The target is small nuclear ribonucleoprotein E, a core protein of the spliceosome's RNA–protein particles, and the binder is a 63-residue minibinder.

Target sequence: MAYKGPAKVQKVMVQPINLIFRYLQNRSRVQVWIYENITTRIEGHIVGFDEYMNLVLDDAEEFNIKTKNRKELGRIMMKGDNITLIQSLDSTNSSG
Starting binder sequence: MSEKEKTLEYYAKKLRKLAKKKGLSEERIERLISLMKKYGKESPEAAKIGFEAFARFIDYLSQ

The site on the target combines a helix, with I17, N18, F21, L24 and Q25, and strands and a loop that contribute V47, F49, D50, E51, Y52, N54, V56 and M77. It is therefore greasy in places, with aromatic F21 and F49, and acidic at D50 and E51. The starting binder met it with two helices. On helix 2, R28 formed salt bridges with the target's D50 and E51, L32 and L35 lay nearby, and Y39 reached the target's helix. On helix 3, I49, A53, F54, R56, F57 and Y60 ran along the strands and F21. No laboratory measurement stands behind what follows: a structure prediction model supplied the structures, and its assessment of the interface decided each outcome.

The first design carried F57→Y, on helix 3. Predicted binding was weaker, and the parent sequence stayed as it was. F57 had lain against the target's F49, D50, N54, V56 and M77. The model could not place Y57 with confidence, so its new contacts are unknown. The added hydroxyl may have suited the nonpolar part of this site poorly.

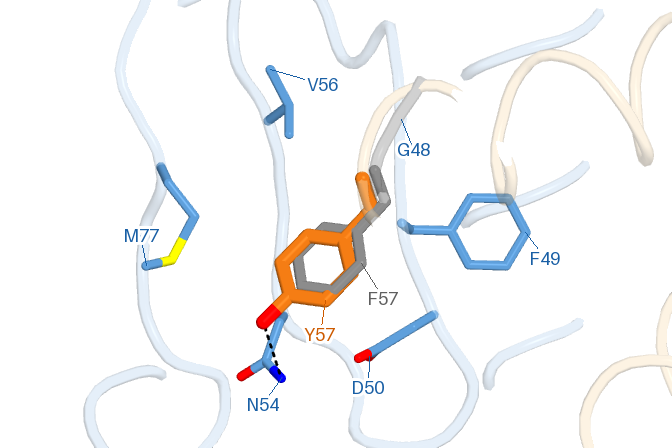
Close-up of F57→Y, with the old side chain in gray, the new one in orange and the target's G48, F49, D50, N54, V56 and M77 in blue. These views use one predicted model apiece and draw its polar contacts as dashes; the description keeps to bonds found in a majority of the models.

The next design made a single mutation, E52→P, also on helix 3. It was expected to reduce affinity and was set aside. E52 had only grazed the target's V47, so lost contacts explain little. Proline disrupts helices, and that is the likelier cause, although the new residue had no reliable placement.

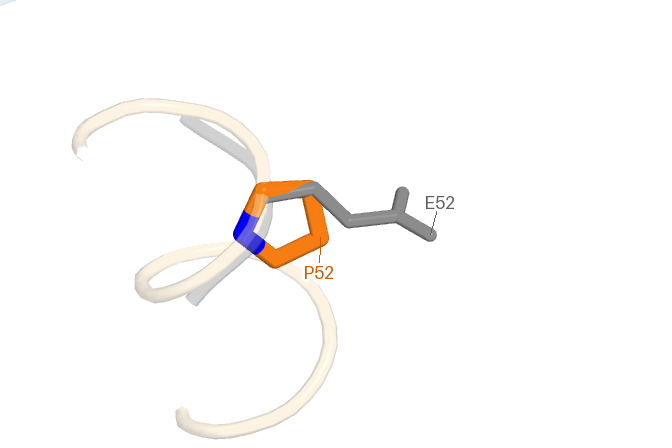
Close-up of E52→P, where no target residue is close enough to be drawn.

F54→Y was then tried on the unchanged parent sequence. The model called predicted binding weaker, and F54 was kept. That residue had rested on the target's F49 and D50. Tyrosine keeps the ring but adds a polar group, which may fit less well beside F49; with no dependable pose, this remains a guess.

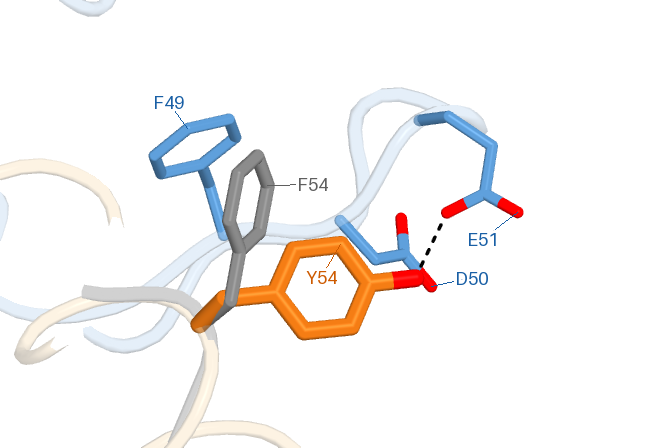
Close-up of F54→Y, with the target's F49, D50 and E51.

Another design combined A46→V, I49→Y and F57→W, all on helix 3. Together they were expected to reduce affinity, and none was kept. A46 had scarcely met the target's F21 and Q25, I49 had packed against F21, L24 and Q25, and F57 had filled its place by F49. All three new side chains were larger, so crowding is possible, but the poses were uncertain and the effects cannot be separated.

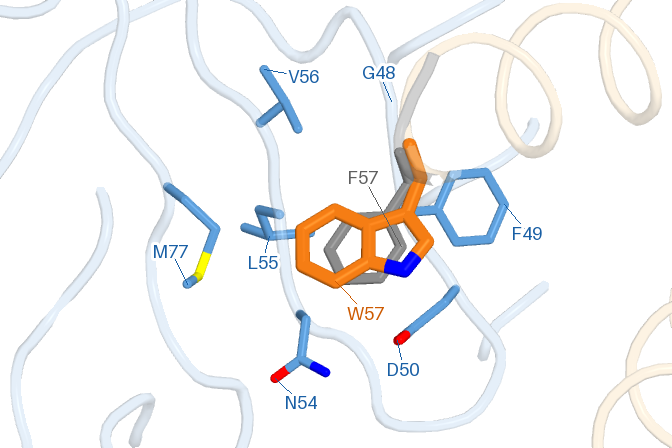
Close-up of F57→W, with the target's G48, F49, D50, N54, L55, V56 and M77.

Y39→L changed a residue near the end of helix 2. Predicted binding was far stronger, and L39 entered the parent sequence. Y39 had packed on the target's I17, N18 and F21, and its side chain had hydrogen-bonded to the backbone of N18. L39 gave up that bond and the I17 contact but touched F49 as well as N18 and F21, while the binder's A46 moved against F21. A purely nonpolar side chain probably suits contact with these two aromatic residues better.

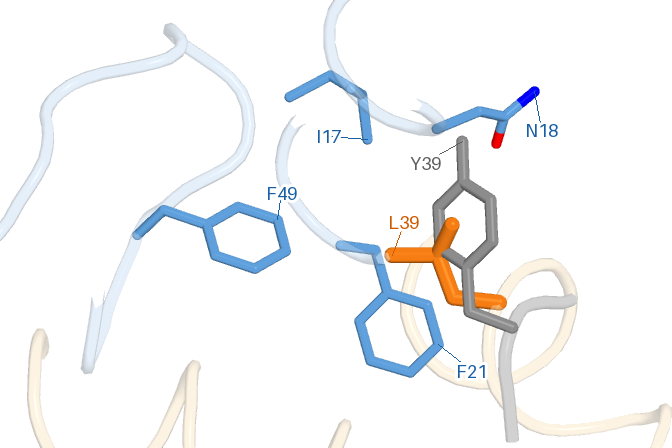
Close-up of Y39→L, with the target's I17, N18, F21 and F49.

Onto this parent sequence went A53→I, F54→G and F57→Y. Predicted binding was far weaker, and the parent sequence was unchanged. A53 had packed on the target's L24 and F49 and shared a backbone-to-backbone hydrogen bond with F49; F54 and F57 had covered F49 and D50. The design added bulk at 53 and removed a whole side chain at 54, either of which could hurt, but no trustworthy pose shows which mattered.

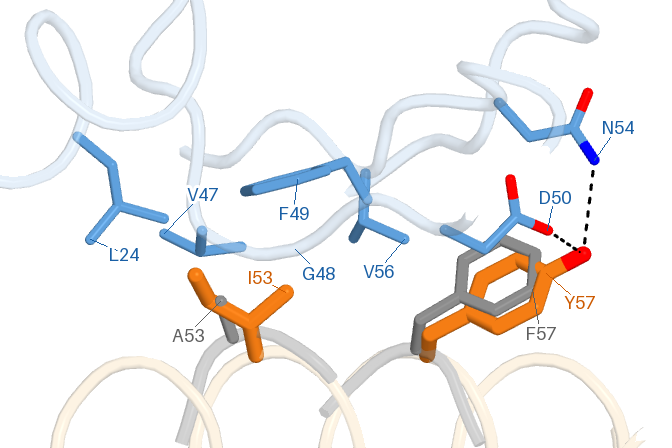
Close-up of F57→Y and A53→I, with the target's L24, V47, G48, F49, D50, N54 and V56.

R28→P and A53→L were tested together. The pair was expected to reduce affinity greatly, and neither was adopted. Proline cannot replace the charge that R28 offered to the target's D50 and E51, and leucine is larger than the alanine beside F49. Either change could account for the loss, and the new contacts could not be resolved.

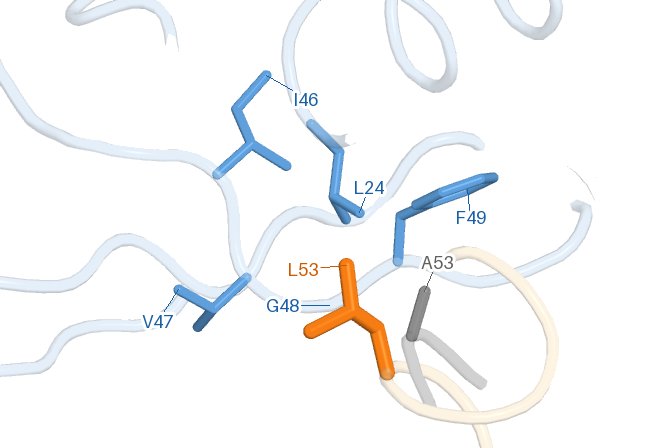
Close-up of A53→L, laid onto the earlier design's pose, with the target's L24, I46, V47, G48 and F49.

R28→M stood alone in the following design. Predicted binding was much weaker, so R28 remained. Here the cause is easier to infer: methionine is long and flexible but uncharged, so it cannot form the salt bridges that R28 made with the target's D50 and E51. The model did not settle on where M28 would lie.

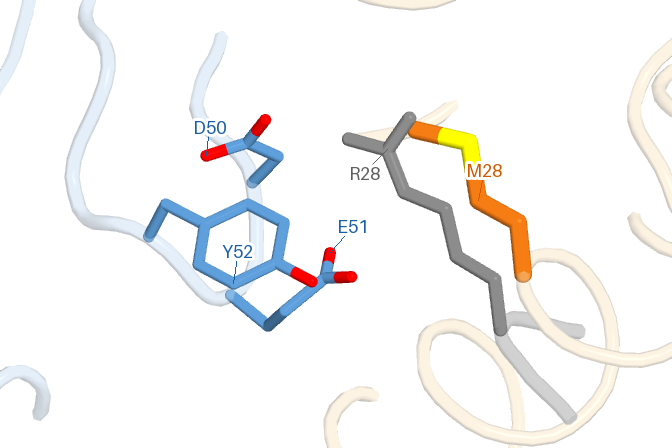
Close-up of R28→M, with the target's D50, E51 and Y52.

The next trio was R28→Y, L32→A and E42→Y. It was expected to cost a great deal of affinity, and the parent sequence stood. Tyrosine, like methionine, lacks the positive charge of R28, while alanine shortens the side chain that had packed on the target's D50 and E51. E42, in a loop, had hardly met Q25. The first change is a plausible main cause, though not an isolated one, and the placements were unclear.

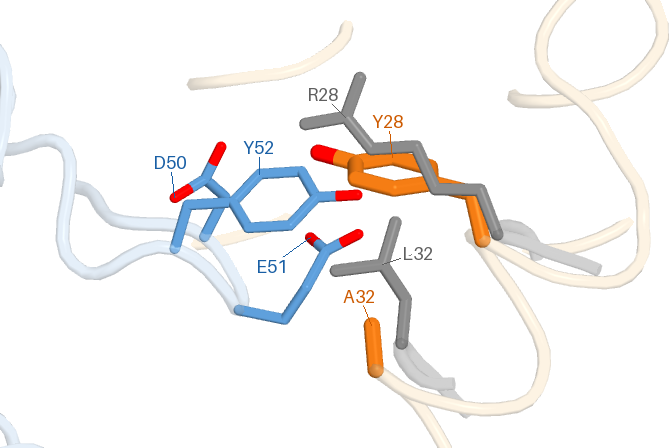
Close-up of R28→Y and L32→A, laid onto the earlier design's pose, with the target's D50, E51 and Y52.

R31→K, L32→W and F54→A came next as a set. Predicted binding fell sharply, and all three were dropped. R31 had formed a salt bridge with the target's E51 and a hydrogen bond to Y52. Lysine keeps the charge, so the larger W32 or the smaller A54 may have mattered more, but without a confident pose that is only a suggestion.

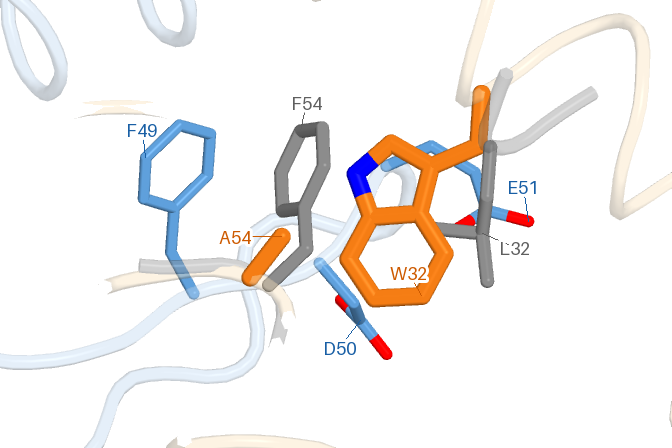
Close-up of L32→W and F54→A, with the target's F49, D50 and E51.

G50→A and F57→L were made together on helix 3. Predicted binding was stronger, and both joined the parent sequence. G50 had just brushed the target's F21, whereas A50 packed on it. L57 held the same neighbors as F57 had: F49, D50, N54 and V56. A53 lost its contact with L24. The small methyl group at 50 may have helped, but the pair was never split.

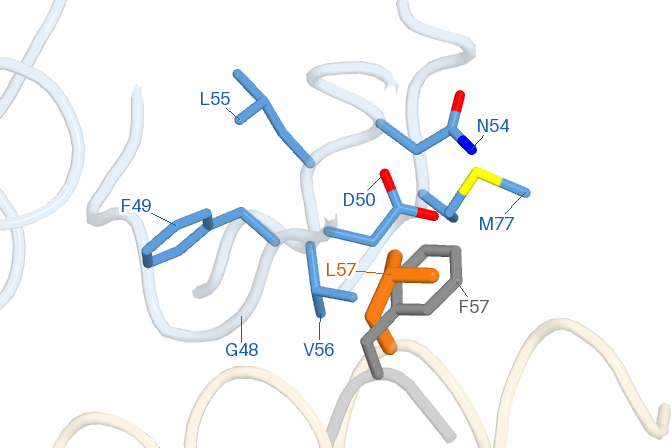
Close-up of F57→L, with the target's G48, F49, D50, N54, L55, V56 and M77.

L61→Q was a single mutation near the end of helix 3. Predicted binding was essentially unchanged, and L61 was retained. L61 had only skirted the target's D50; Q61 lightly touched D50, N54 and M77. Such slight contacts fit a position of little consequence.

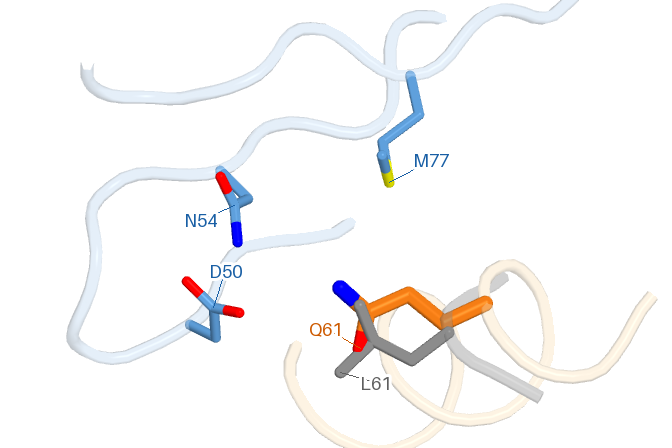
Close-up of L61→Q, with the target's D50, N54 and M77.

A further design joined L35→F, L39→I and E42→R. It was expected to reduce affinity severely, and nothing was carried forward. F35 still met the target's I17 and E51, but I39 kept only F21 and F49, losing I17 and N18. E42's hydrogen bond to Q25 disappeared, as did R28's packing on E51 and R31's salt bridge with it. The larger side chain at 35 may have fitted poorly, but three changes share the result.

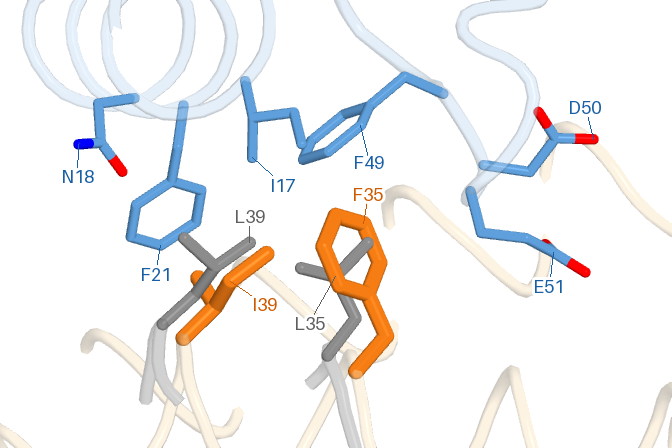
Close-up of L39→I and L35→F, with the target's I17, N18, F21, F49, D50 and E51.

F54→I, R56→T and L61→Q were then combined. This design was expected to enhance affinity, and all three mutations were carried forward. I54 touched the target's F49 only lightly and no longer packed on D50. T56 lost the hydrogen bond R56's side chain had made to the backbone of V47, but packed on V47, G48 and V56. It also removed a positive charge close to the target's R75, a likely relief. L61→Q alone had changed little in this same parent sequence, so the gain probably involved the other two, whose shares are unknown.

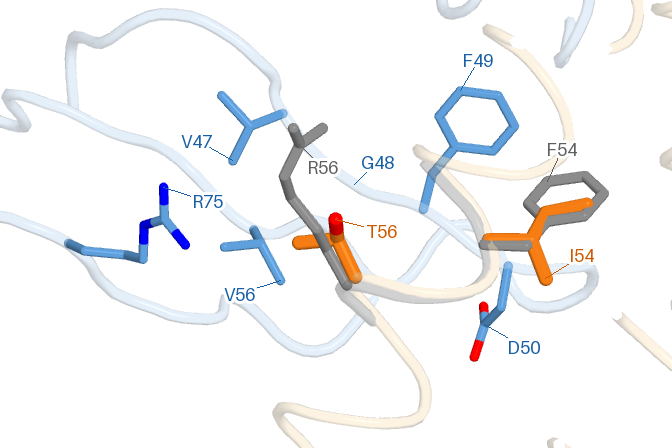
Close-up of R56→T and F54→I, with the target's V47, G48, F49, D50, V56 and R75.

R28→I and L35→G were introduced together on helix 2. Predicted binding was far weaker, and neither was kept. Isoleucine cannot pair with the target's acidic D50 and E51 as R28 did, and glycine has no side chain to replace L35 against I17, D50 and E51. Both losses probably counted, though no pose was firm enough to apportion them.

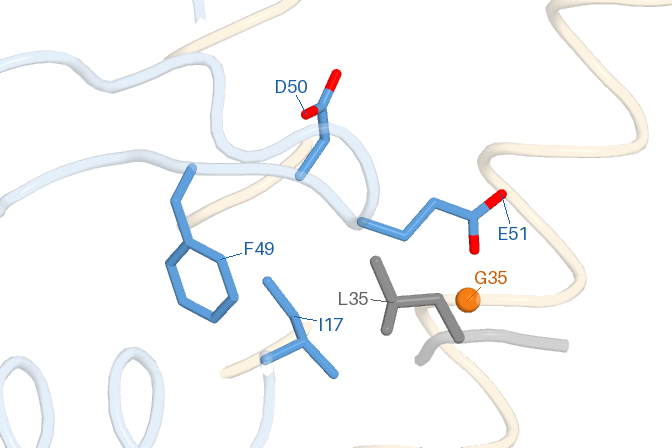
Close-up of L35→G, with the target's I17, F49, D50 and E51.

L32→Y accompanied L57→I in the next design. The pair was expected to reduce affinity, and the parent sequence was left alone. Y32 gained a hydrogen bond to the target's D50 but lost E51. I57 left V56 and M77 for G48 and L55. Meanwhile R28 lost its salt bridge with D50 and its packing on E51. The new hydrogen bond evidently did not make up for these changes in the model.

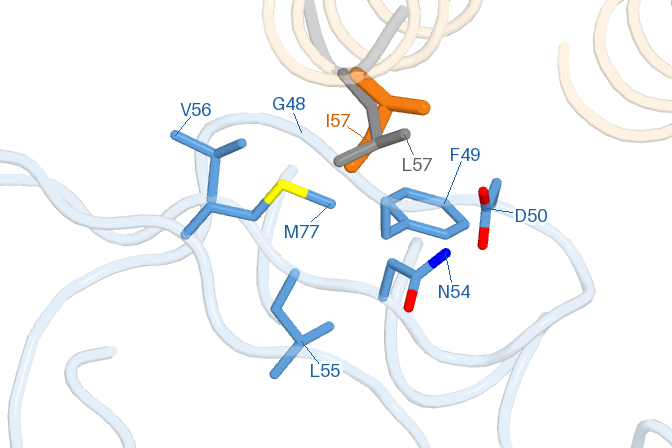
Close-up of L57→I, with the target's G48, F49, D50, N54, L55, V56 and M77.

L32→H was paired with A50→L. Predicted binding dropped by a wide margin, and both were rejected. H32 packed on the target's D50 but not E51, while L50 reached F49 as well as F21. More contact at 50 thus brought no overall gain in the prediction. R28 lost its salt bridges with both D50 and E51, a probable reason for the size of the drop, whichever mutation caused it.

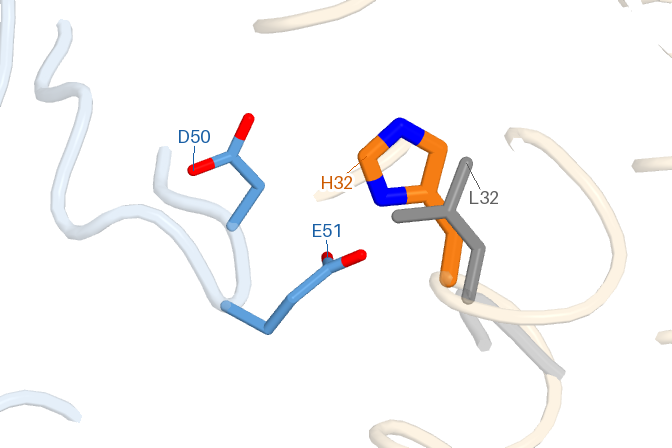
Close-up of L32→H, with the target's D50 and E51.

Another design brought together L35→F, A50→N and Y60→W. It was expected to reduce affinity greatly, and the parent sequence was retained. F35 added a contact with the target's F49, and N50 still packed on F21. W60 kept V56, R75, I76 and M77 but lost the hydrogen bond Y60's side chain had made to the backbone of R75. R31's salt bridge with E51 also vanished. These lost polar links may explain part of the result.

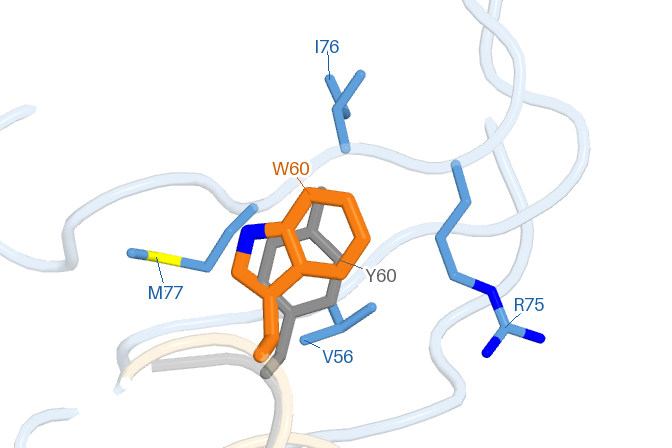
Close-up of Y60→W, with the target's V56, R75, I76 and M77.

The best design overall was therefore the starting binder with Y39→L, G50→A, F54→I, R56→T, F57→L and L61→Q, and its predicted binding was far stronger than the start's.

Final binder sequence: MSEKEKTLEYYAKKLRKLAKKKGLSEERIERLISLMKKLGKESPEAAKIAFEAIATLIDYQSQ

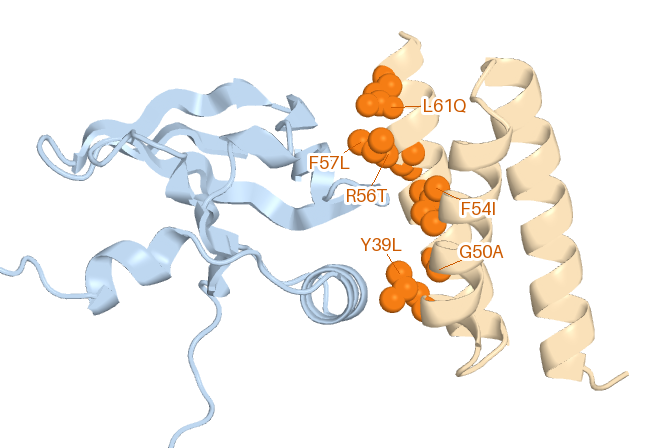
The whole final complex, with the target in pale blue, the binder in pale orange and the side chains that differ from the start as orange spheres.

The predictions favor a binder that answers the two characters of this site separately. Against the acidic D50 and E51, they favor a positive charge at 28: methionine alone was much worse there, and proline, tyrosine and isoleucine failed in company. R31 supports the same patch, though its role was never isolated. Leucines at 32 and 35 are best left alone, since every design that replaced either one did worse, always alongside other changes.

Against F21 and F49, leucine at 39 has the clearest support, and a small alanine at 50 appears to suit F21, whereas leucine or asparagine there appeared only in poorer designs. A53, which shares a backbone hydrogen bond with F49, also seems best kept small. At 57, leucine appeared in the improved designs; tyrosine alone was worse, and tryptophan and isoleucine belonged to weaker combinations. At 54, isoleucine came with a gain, tyrosine alone was worse, and glycine and alanine accompanied large losses.

Near R75, the predictions favor an uncharged residue such as threonine at 56, and tyrosine at 60, whose side chain bonds to the backbone of R75. Position 61 matters little. What to avoid is losing the charge at 28, putting proline at 52 within helix 3, and assuming that a larger side chain or an extra contact will strengthen predicted binding.